Designing a nanobody against 50S ribosomal protein L14e

A helical glutamate of the target, 50S ribosomal protein L14e, sits where all three binding loops (CDRs) of this nanobody meet. Nothing here is measured: every structure and every effect on binding comes from a computational prediction.

Target sequence: MMDVGRVCTKIAGRDAGKKCVITEIIDDKYVMVDGECRARRVNINHLEPLDLVLKVNKSMSKEDIISAMKEAGLKLKERKRNQKELKQNKK

Starting nanobody: QVQLVETGGGLVQPGGSLKLSCAASGSSVSNYVTGWYRQAPGKQRELVATMFRSGNTYSEDSVKGRFTISRDNAKNTVYLQMNSLKPEDTAVYYCNAGPITRYSEEYWGQGTQVTVSS

Computed backbone of the complex, before any changes:
């Protein structure tokens, strides 16, 4: 179920609701992900796996992974960053 | 269904160039994510380069800057331009077409031998 290329929805943390792809299996509890979320190690319990596995690997950049996700028909949310809001919110 | 036939392999000296062709029939290559794989003796088949339907491409680090994947939809053909060839590029090269998804039906050519040797 949790294999390299698996598309998941994050269900916890800052990126909850975002789609990501497993790029590397670390162990039975943790994986590396990338995609709409930040590239990072994630506990598998914080991921909802989808029935979709992509031909990606750990050497691919975020841009490559996003391209593969869009190729698969995933509609990824685009947000224009508001630079004033980011500076005002400082964290 | 799509049928794929690779051509263009051969014997070449180190530093040389080859251009592989993958001619498709039965369906348009534009309907698929296409790619080139290679298998050297005693090794597992490995990805070399990918052409997404959008036209975006990906190449493995070992060939980045030396190999270029391209597509000609009018000729229904995918190419691999290989420059600055090294002995370690010696392998059978396979063309592949399918969805970006794993474990889905995909199609393979028969392979073409590339040998880089003095």

Numbering is sequential along each chain, not by an antibody scheme. The glutamate, target E71, touches binder V33, F52, R53 and I100, while CDR3 also runs along the target strand L52 to L54. Each mutant is made from the baseline, the best design so far, and its substitutions carry forward only if it does better.

1. How does predicted binding shift, if at all, with I100P in CDR3? Result: It shifts sharply downward. Binder I100 makes a backbone hydrogen bond with target K55 and rests against A68, E71 and A72. The mutant has no reliable placement, plausibly because proline lacks an amide hydrogen and constrains the loop.

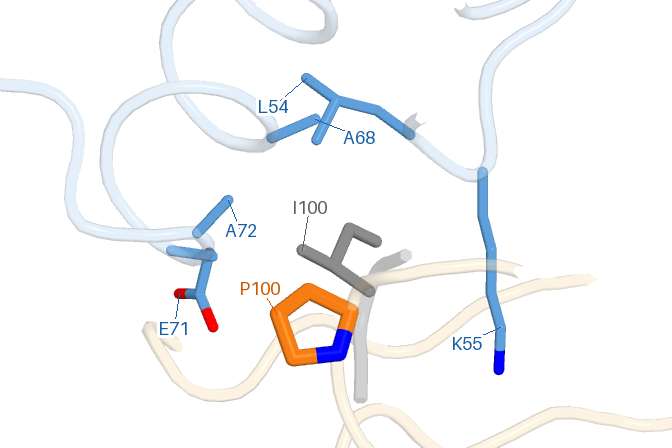
I100P near target K55, A68, E71 and A72, with the old side chain gray, the new one orange and target residues blue. Throughout, dashed lines are the polar contacts of just the one model drawn; some don't hold up in repeat predictions, and the text doesn't count them.

2. True or false: I100L with Y103W, both in CDR3, strengthens binding. Result: False; predicted binding gets much weaker. Binder Y103 hydrogen-bonds to target D3 and lies against V53. Tryptophan lacks its hydroxyl and leucine branches differently from isoleucine, but no dependable complex emerges, and neither substitution can be blamed alone.

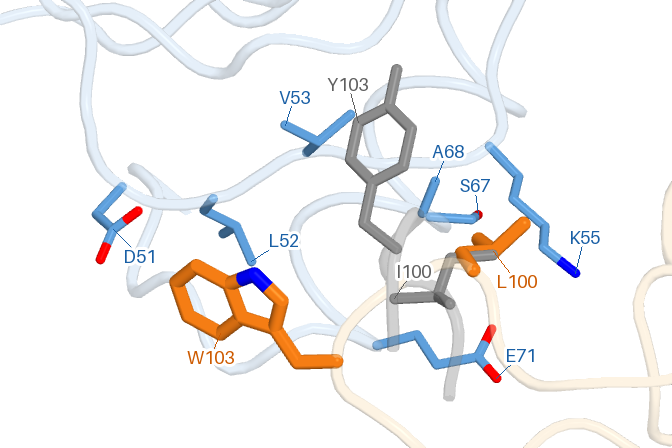
I100L and Y103W near target V53, K55, A68 and E71.

3. Does Y103L make this a weaker binder? Result: Yes, it is predicted to be weaker. The mutant's position on the target is uncertain. Leucine stays hydrophobic but cannot replace tyrosine's hydrogen bond to target D3, suggesting that the hydroxyl, the ring or both matter.

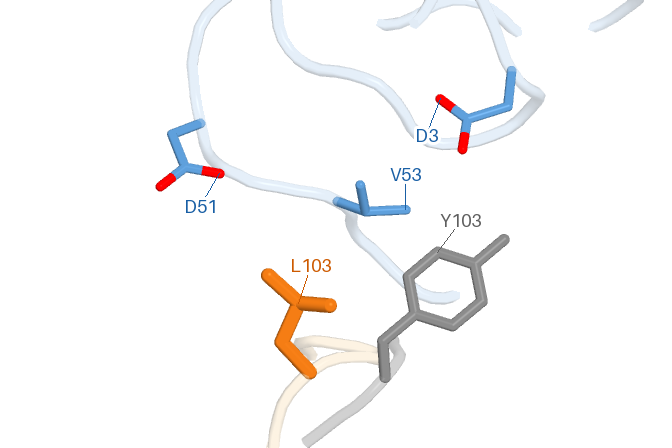
Y103L near target D3, D51 and V53.

4. Before R53N in CDR2 goes on an order sheet, does it hurt binding? Result: Yes, predicted binding suffers badly. Binder R53 holds target E71 through a salt bridge, packing and hydrogen bonds involving each residue's backbone. Short, neutral asparagine cannot supply the salt bridge, and the mutant finds no convincing fit.

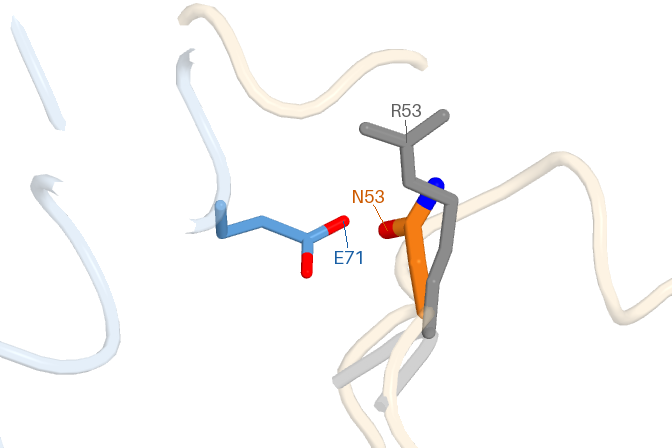
R53N, laid onto the earlier design's pose, beside target E71.

5. Which way does modelled binding move with T101S and E106M in CDR3? Result: It moves far downward. In the baseline, T101 touches target L52 and E106 forms a salt bridge with target K55. The mutant gives up a methyl group and a negative charge and cannot be placed reliably; either loss could be responsible.

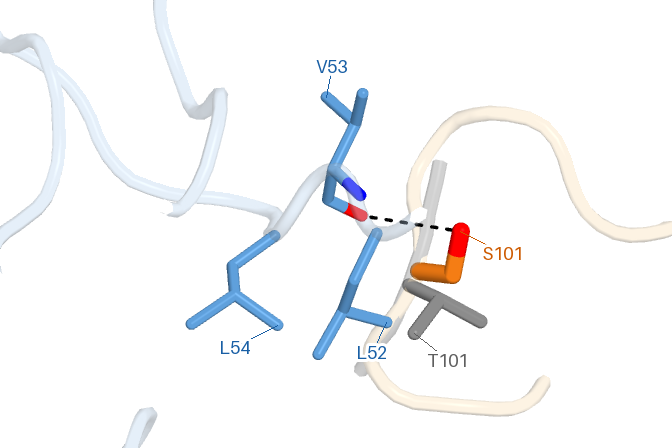
T101S near target L52, V53 and L54.

6. True or false: R53Y strengthens binding. Result: False; predicted binding gets weaker. Tyrosine still leans on target E71, but without the salt bridge or hydrogen bonds. Binder R102 also loses its contacts with target L54 and K55, so the disturbance appears to reach CDR3.

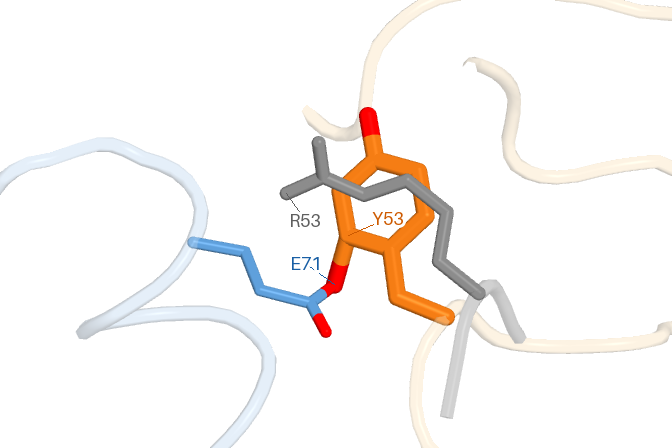
R53Y beside target E71, with the old binder laid onto the new pose.

7. Do Y58H in CDR2 and R102V in CDR3 make a weaker binder? Result: Not weaker; stronger, in the prediction, and this becomes the baseline. Histidine keeps tyrosine's contact with target M60, reaches S59 and hydrogen-bonds to D64. Valine gives up arginine's hydrogen bonds to the backbone of target V4, L54 and V56, yet keeps the packing and the backbone pairing with V53, as suits a strand-favoring residue. Binder E60 gains a hydrogen bond to target S59. The credit cannot be divided between the substitutions.

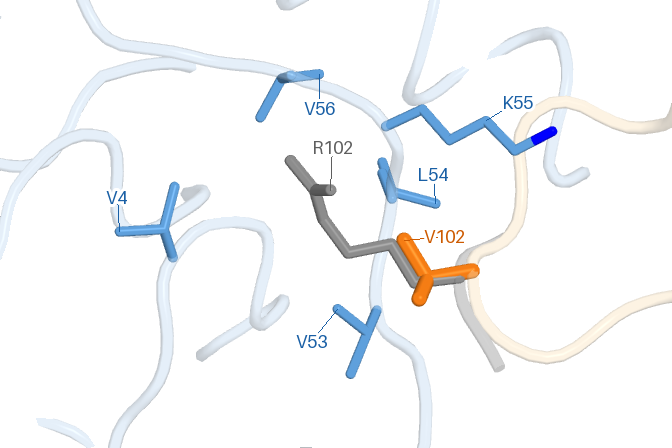
R102V near target V4, V53, L54, K55 and V56.

8. On this new baseline, does R53Y hurt binding? Result: Yes, modelled binding suffers greatly. Tyrosine retains packing and a backbone hydrogen bond to target E71, and binder S54 adds its own. These apparently cannot replace arginine's salt bridge and its bond to the E71 backbone.

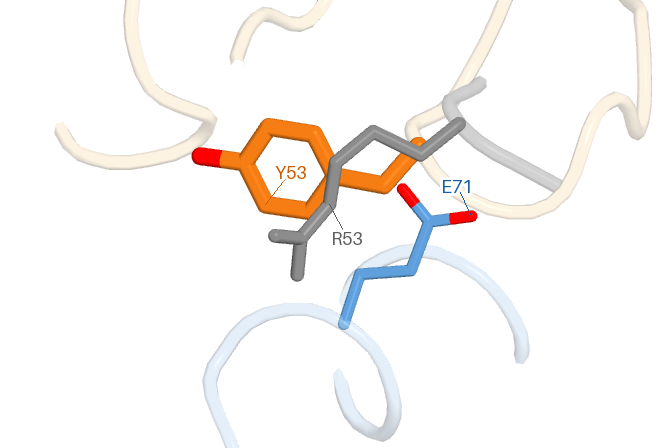
R53Y beside target E71.

9. How does predicted binding shift with R53N here? Result: It falls steeply. Asparagine stays against target E71 but loses the same interactions as tyrosine. Nearby, binder F52 trades target A68 for M60, and binder N56 switches its hydrogen bond from target S67 to D64. The missing charge is a likely common cause.

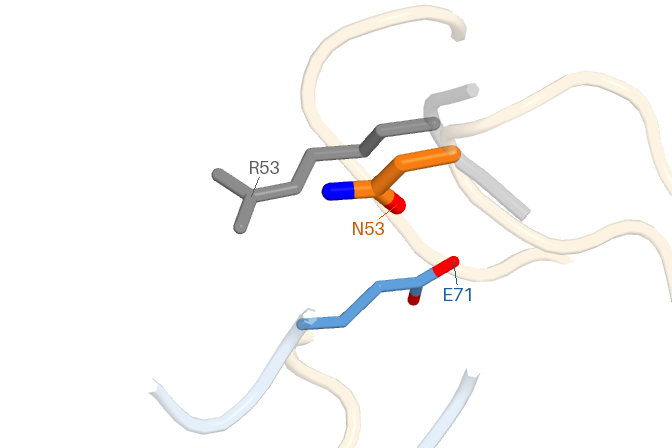
R53N beside target E71.

10. True or false: N56Y in CDR2 strengthens binding. Result: True, predicted binding improves, and Y56 joins the baseline. Asparagine only hydrogen-bonds to target S67. Tyrosine lies across target E63, D64 and S67 and hydrogen-bonds to both the side chain and backbone of D64. A broad ring with a polar tip seems to suit this polar stretch of helix, even though binder E60 loses its bond to target S59.

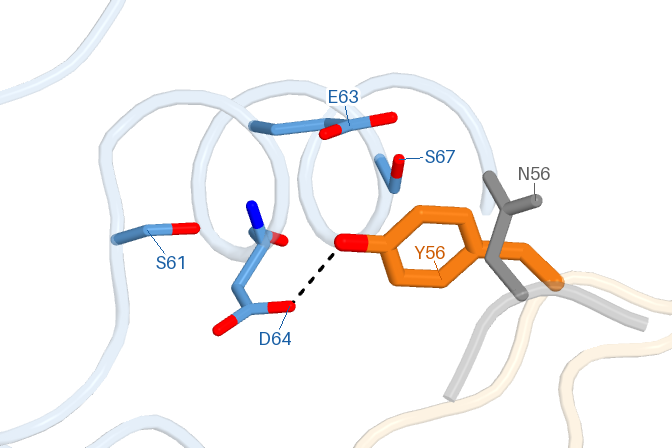
N56Y near target S61, E63, D64 and S67.

11. Does F52P in CDR2 make this a weaker binder? Result: Yes, a far weaker one by prediction. Binder F52 covers target S67, A68 and E71 in the baseline, whereas the mutant has no trustworthy arrangement. Proline offers less reach and may distort the backbone next to binder R53.

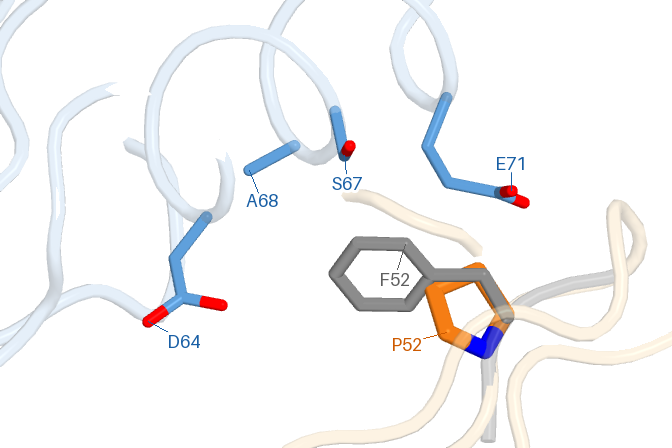
F52P, laid onto the earlier design's pose, near target S67, A68 and E71.

12. With binder Y56 in place, does R53Y hurt binding? Result: Yes, computed binding suffers heavily. The salt bridge to target E71 and the bond to its backbone disappear again. Binder V33 leaves E71 and Y56 loses its bond to the target D64 backbone; a new hydrogen bond from binder S54 to E71 evidently does not compensate.

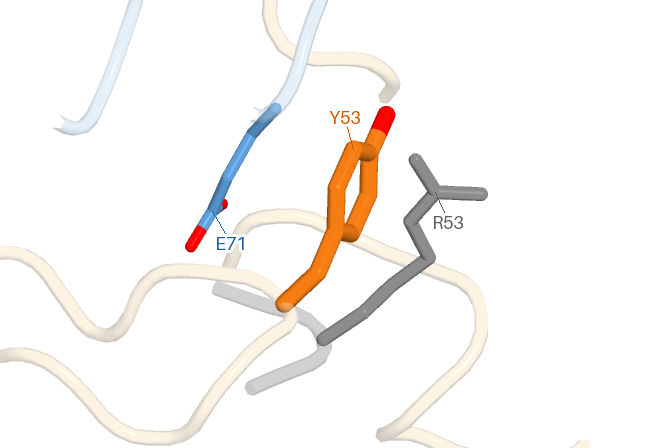
R53Y next to target E71.

13. What happens to predicted binding with Y56G? Result: It shifts downward. Glycine makes no lasting contact where tyrosine spans target E63, D64 and S67, and the hold of binder V33 and R53 on target E71 loosens. Neighbors pick up contacts with target S59 and D64, seemingly too little to replace the ring.

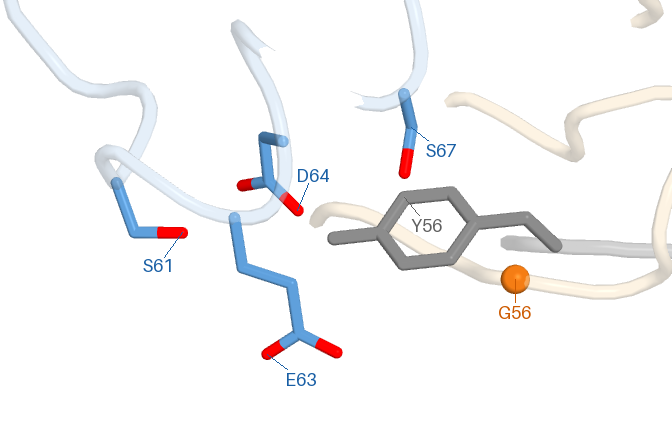
Y56G near target E63, D64 and S67.

14. True or false: Y56L with I100V strengthens binding. Result: False; modelled binding gets weaker. Leucine touches only target E63 and loses the hydrogen bonds to D64. Valine keeps isoleucine's partners, although binder V33 parts from target E71. Either substitution may contribute.

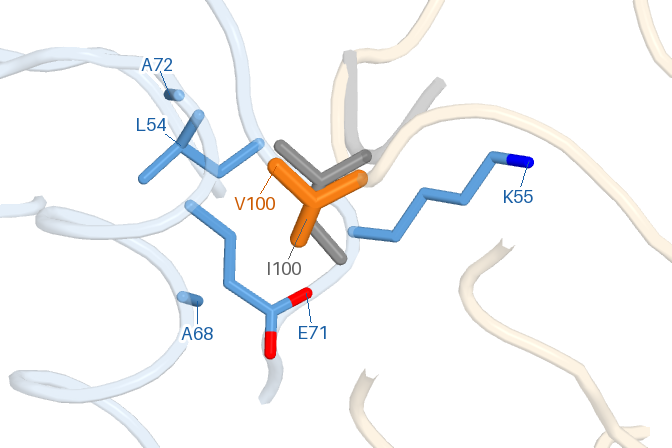
I100V near target K55, A68, E71 and A72.

15. Is the Y56S mutant a weaker binder? Result: Yes, it is expected to be weaker. Serine only grazes target S67, while binder H58 gains contact with target S59. A hydroxyl alone seems insufficient without a ring to carry it to target D64.

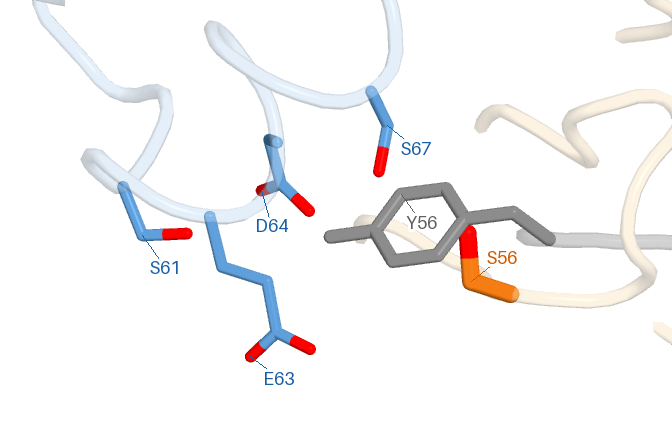
Y56S near target E63, D64 and S67.

16. Before Y56T with H58V goes on an order sheet, does the pair hurt binding? Result: Yes, predicted binding suffers severely. Threonine scarcely reaches target S67, and valine touches target D64 but loses M60. Neither position now hydrogen-bonds to D64, which may explain the size of the drop.

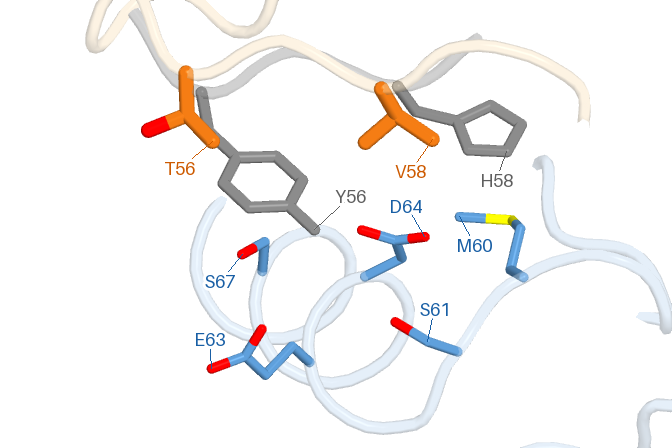
Y56T and H58V near target M60, E63, D64 and S67.

17. How does computed binding shift with R53N on the Y56 baseline? Result: It drops a long way. No credible complex forms in the model, suggesting that the added contacts around target D64 cannot stand in for arginine's hold on target E71.

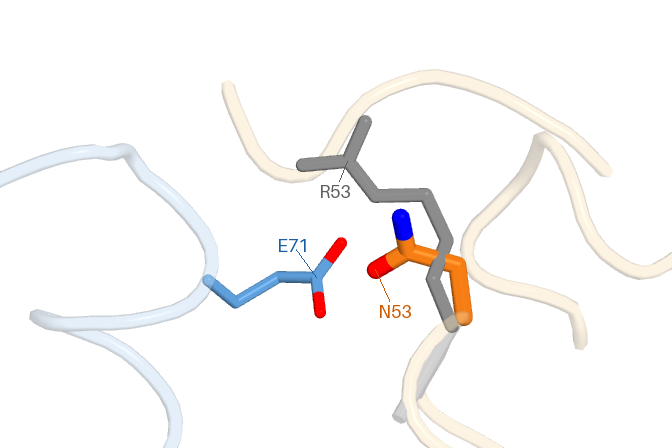
R53N, laid onto the earlier design's pose, next to target E71.

18. True or false: F52L strengthens binding. Result: True, predicted binding improves, and the mutant becomes the baseline. Leucine keeps phenylalanine's contacts with target S67 and E71 but loses A68, so the contacts do not explain the gain. A smaller hydrophobic side chain may simply sit more easily against the helix.

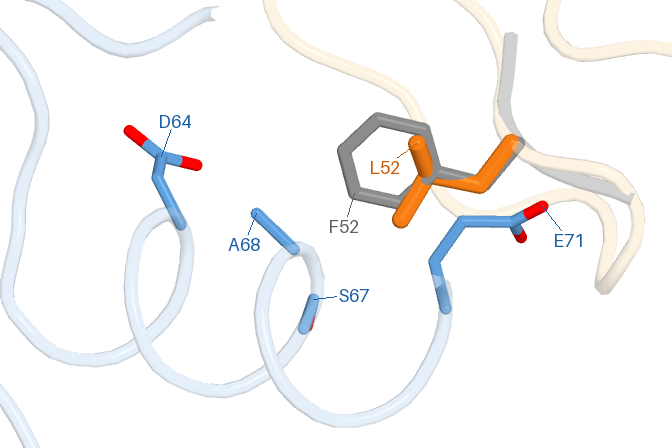
F52L near target D64, S67, A68 and E71.

19. Does I100V alone make this a weaker binder? Result: Yes, it is predicted to be much weaker. Valine keeps the backbone bond with target K55 and still touches A68, E71 and A72. However, binder V33 and L52 lose their packing against target E71, and R53 loses its bond to that residue's backbone. Isoleucine's extra carbon may help seat the neighboring loops.

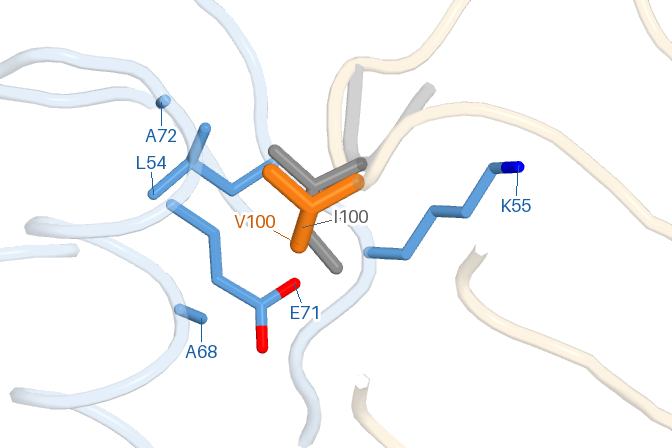
I100V near target L54, K55, A68, E71 and A72.

The best design carries F52L, N56Y, Y58H and R102V. It is predicted to bind far better than the starting nanobody, with a confidently modelled interface.

Final sequence: QVQLVETGGGLVQPGGSLKLSCAASGSSVSNYVTGWYRQAPGKQRELVATMLRSGYTHSEDSVKGRFTISRDNAKNTVYLQMNSLKPEDTAVYYCNAGPITVYSEEYWGQGTQVTVSS

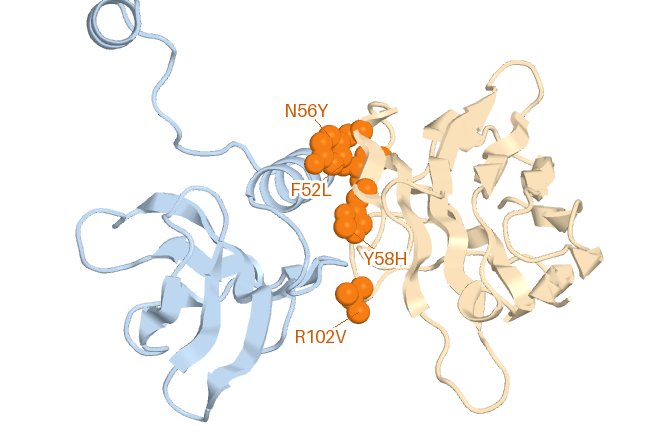
The whole final complex, with the target pale blue, the binder pale orange and side chains that differ from the start as orange spheres.

What does this target want from a binder? The predictions favor surrounding target E71, with arginine at binder position 53 for charge and reach, isoleucine at 100 against the helix, and V33 alongside. At binder position 52, leucine does better than phenylalanine. Around target D64, they favor rings that can also hydrogen-bond: tyrosine at binder position 56 and histidine at 58, although the histidine's gain is seen only together with R102V.

Along the target strand and the adjoining K55, the favored design pairs backbones through binder I100 and V102. It also keeps binder Y103 for target D3 and binder E106 for target K55, though E106 is never changed alone. The predictions argue against proline at binder position 52 or 100, neutral tyrosine or asparagine at 53, small or aliphatic side chains at 56, leucine at 103, and even the modest trim to valine at 100.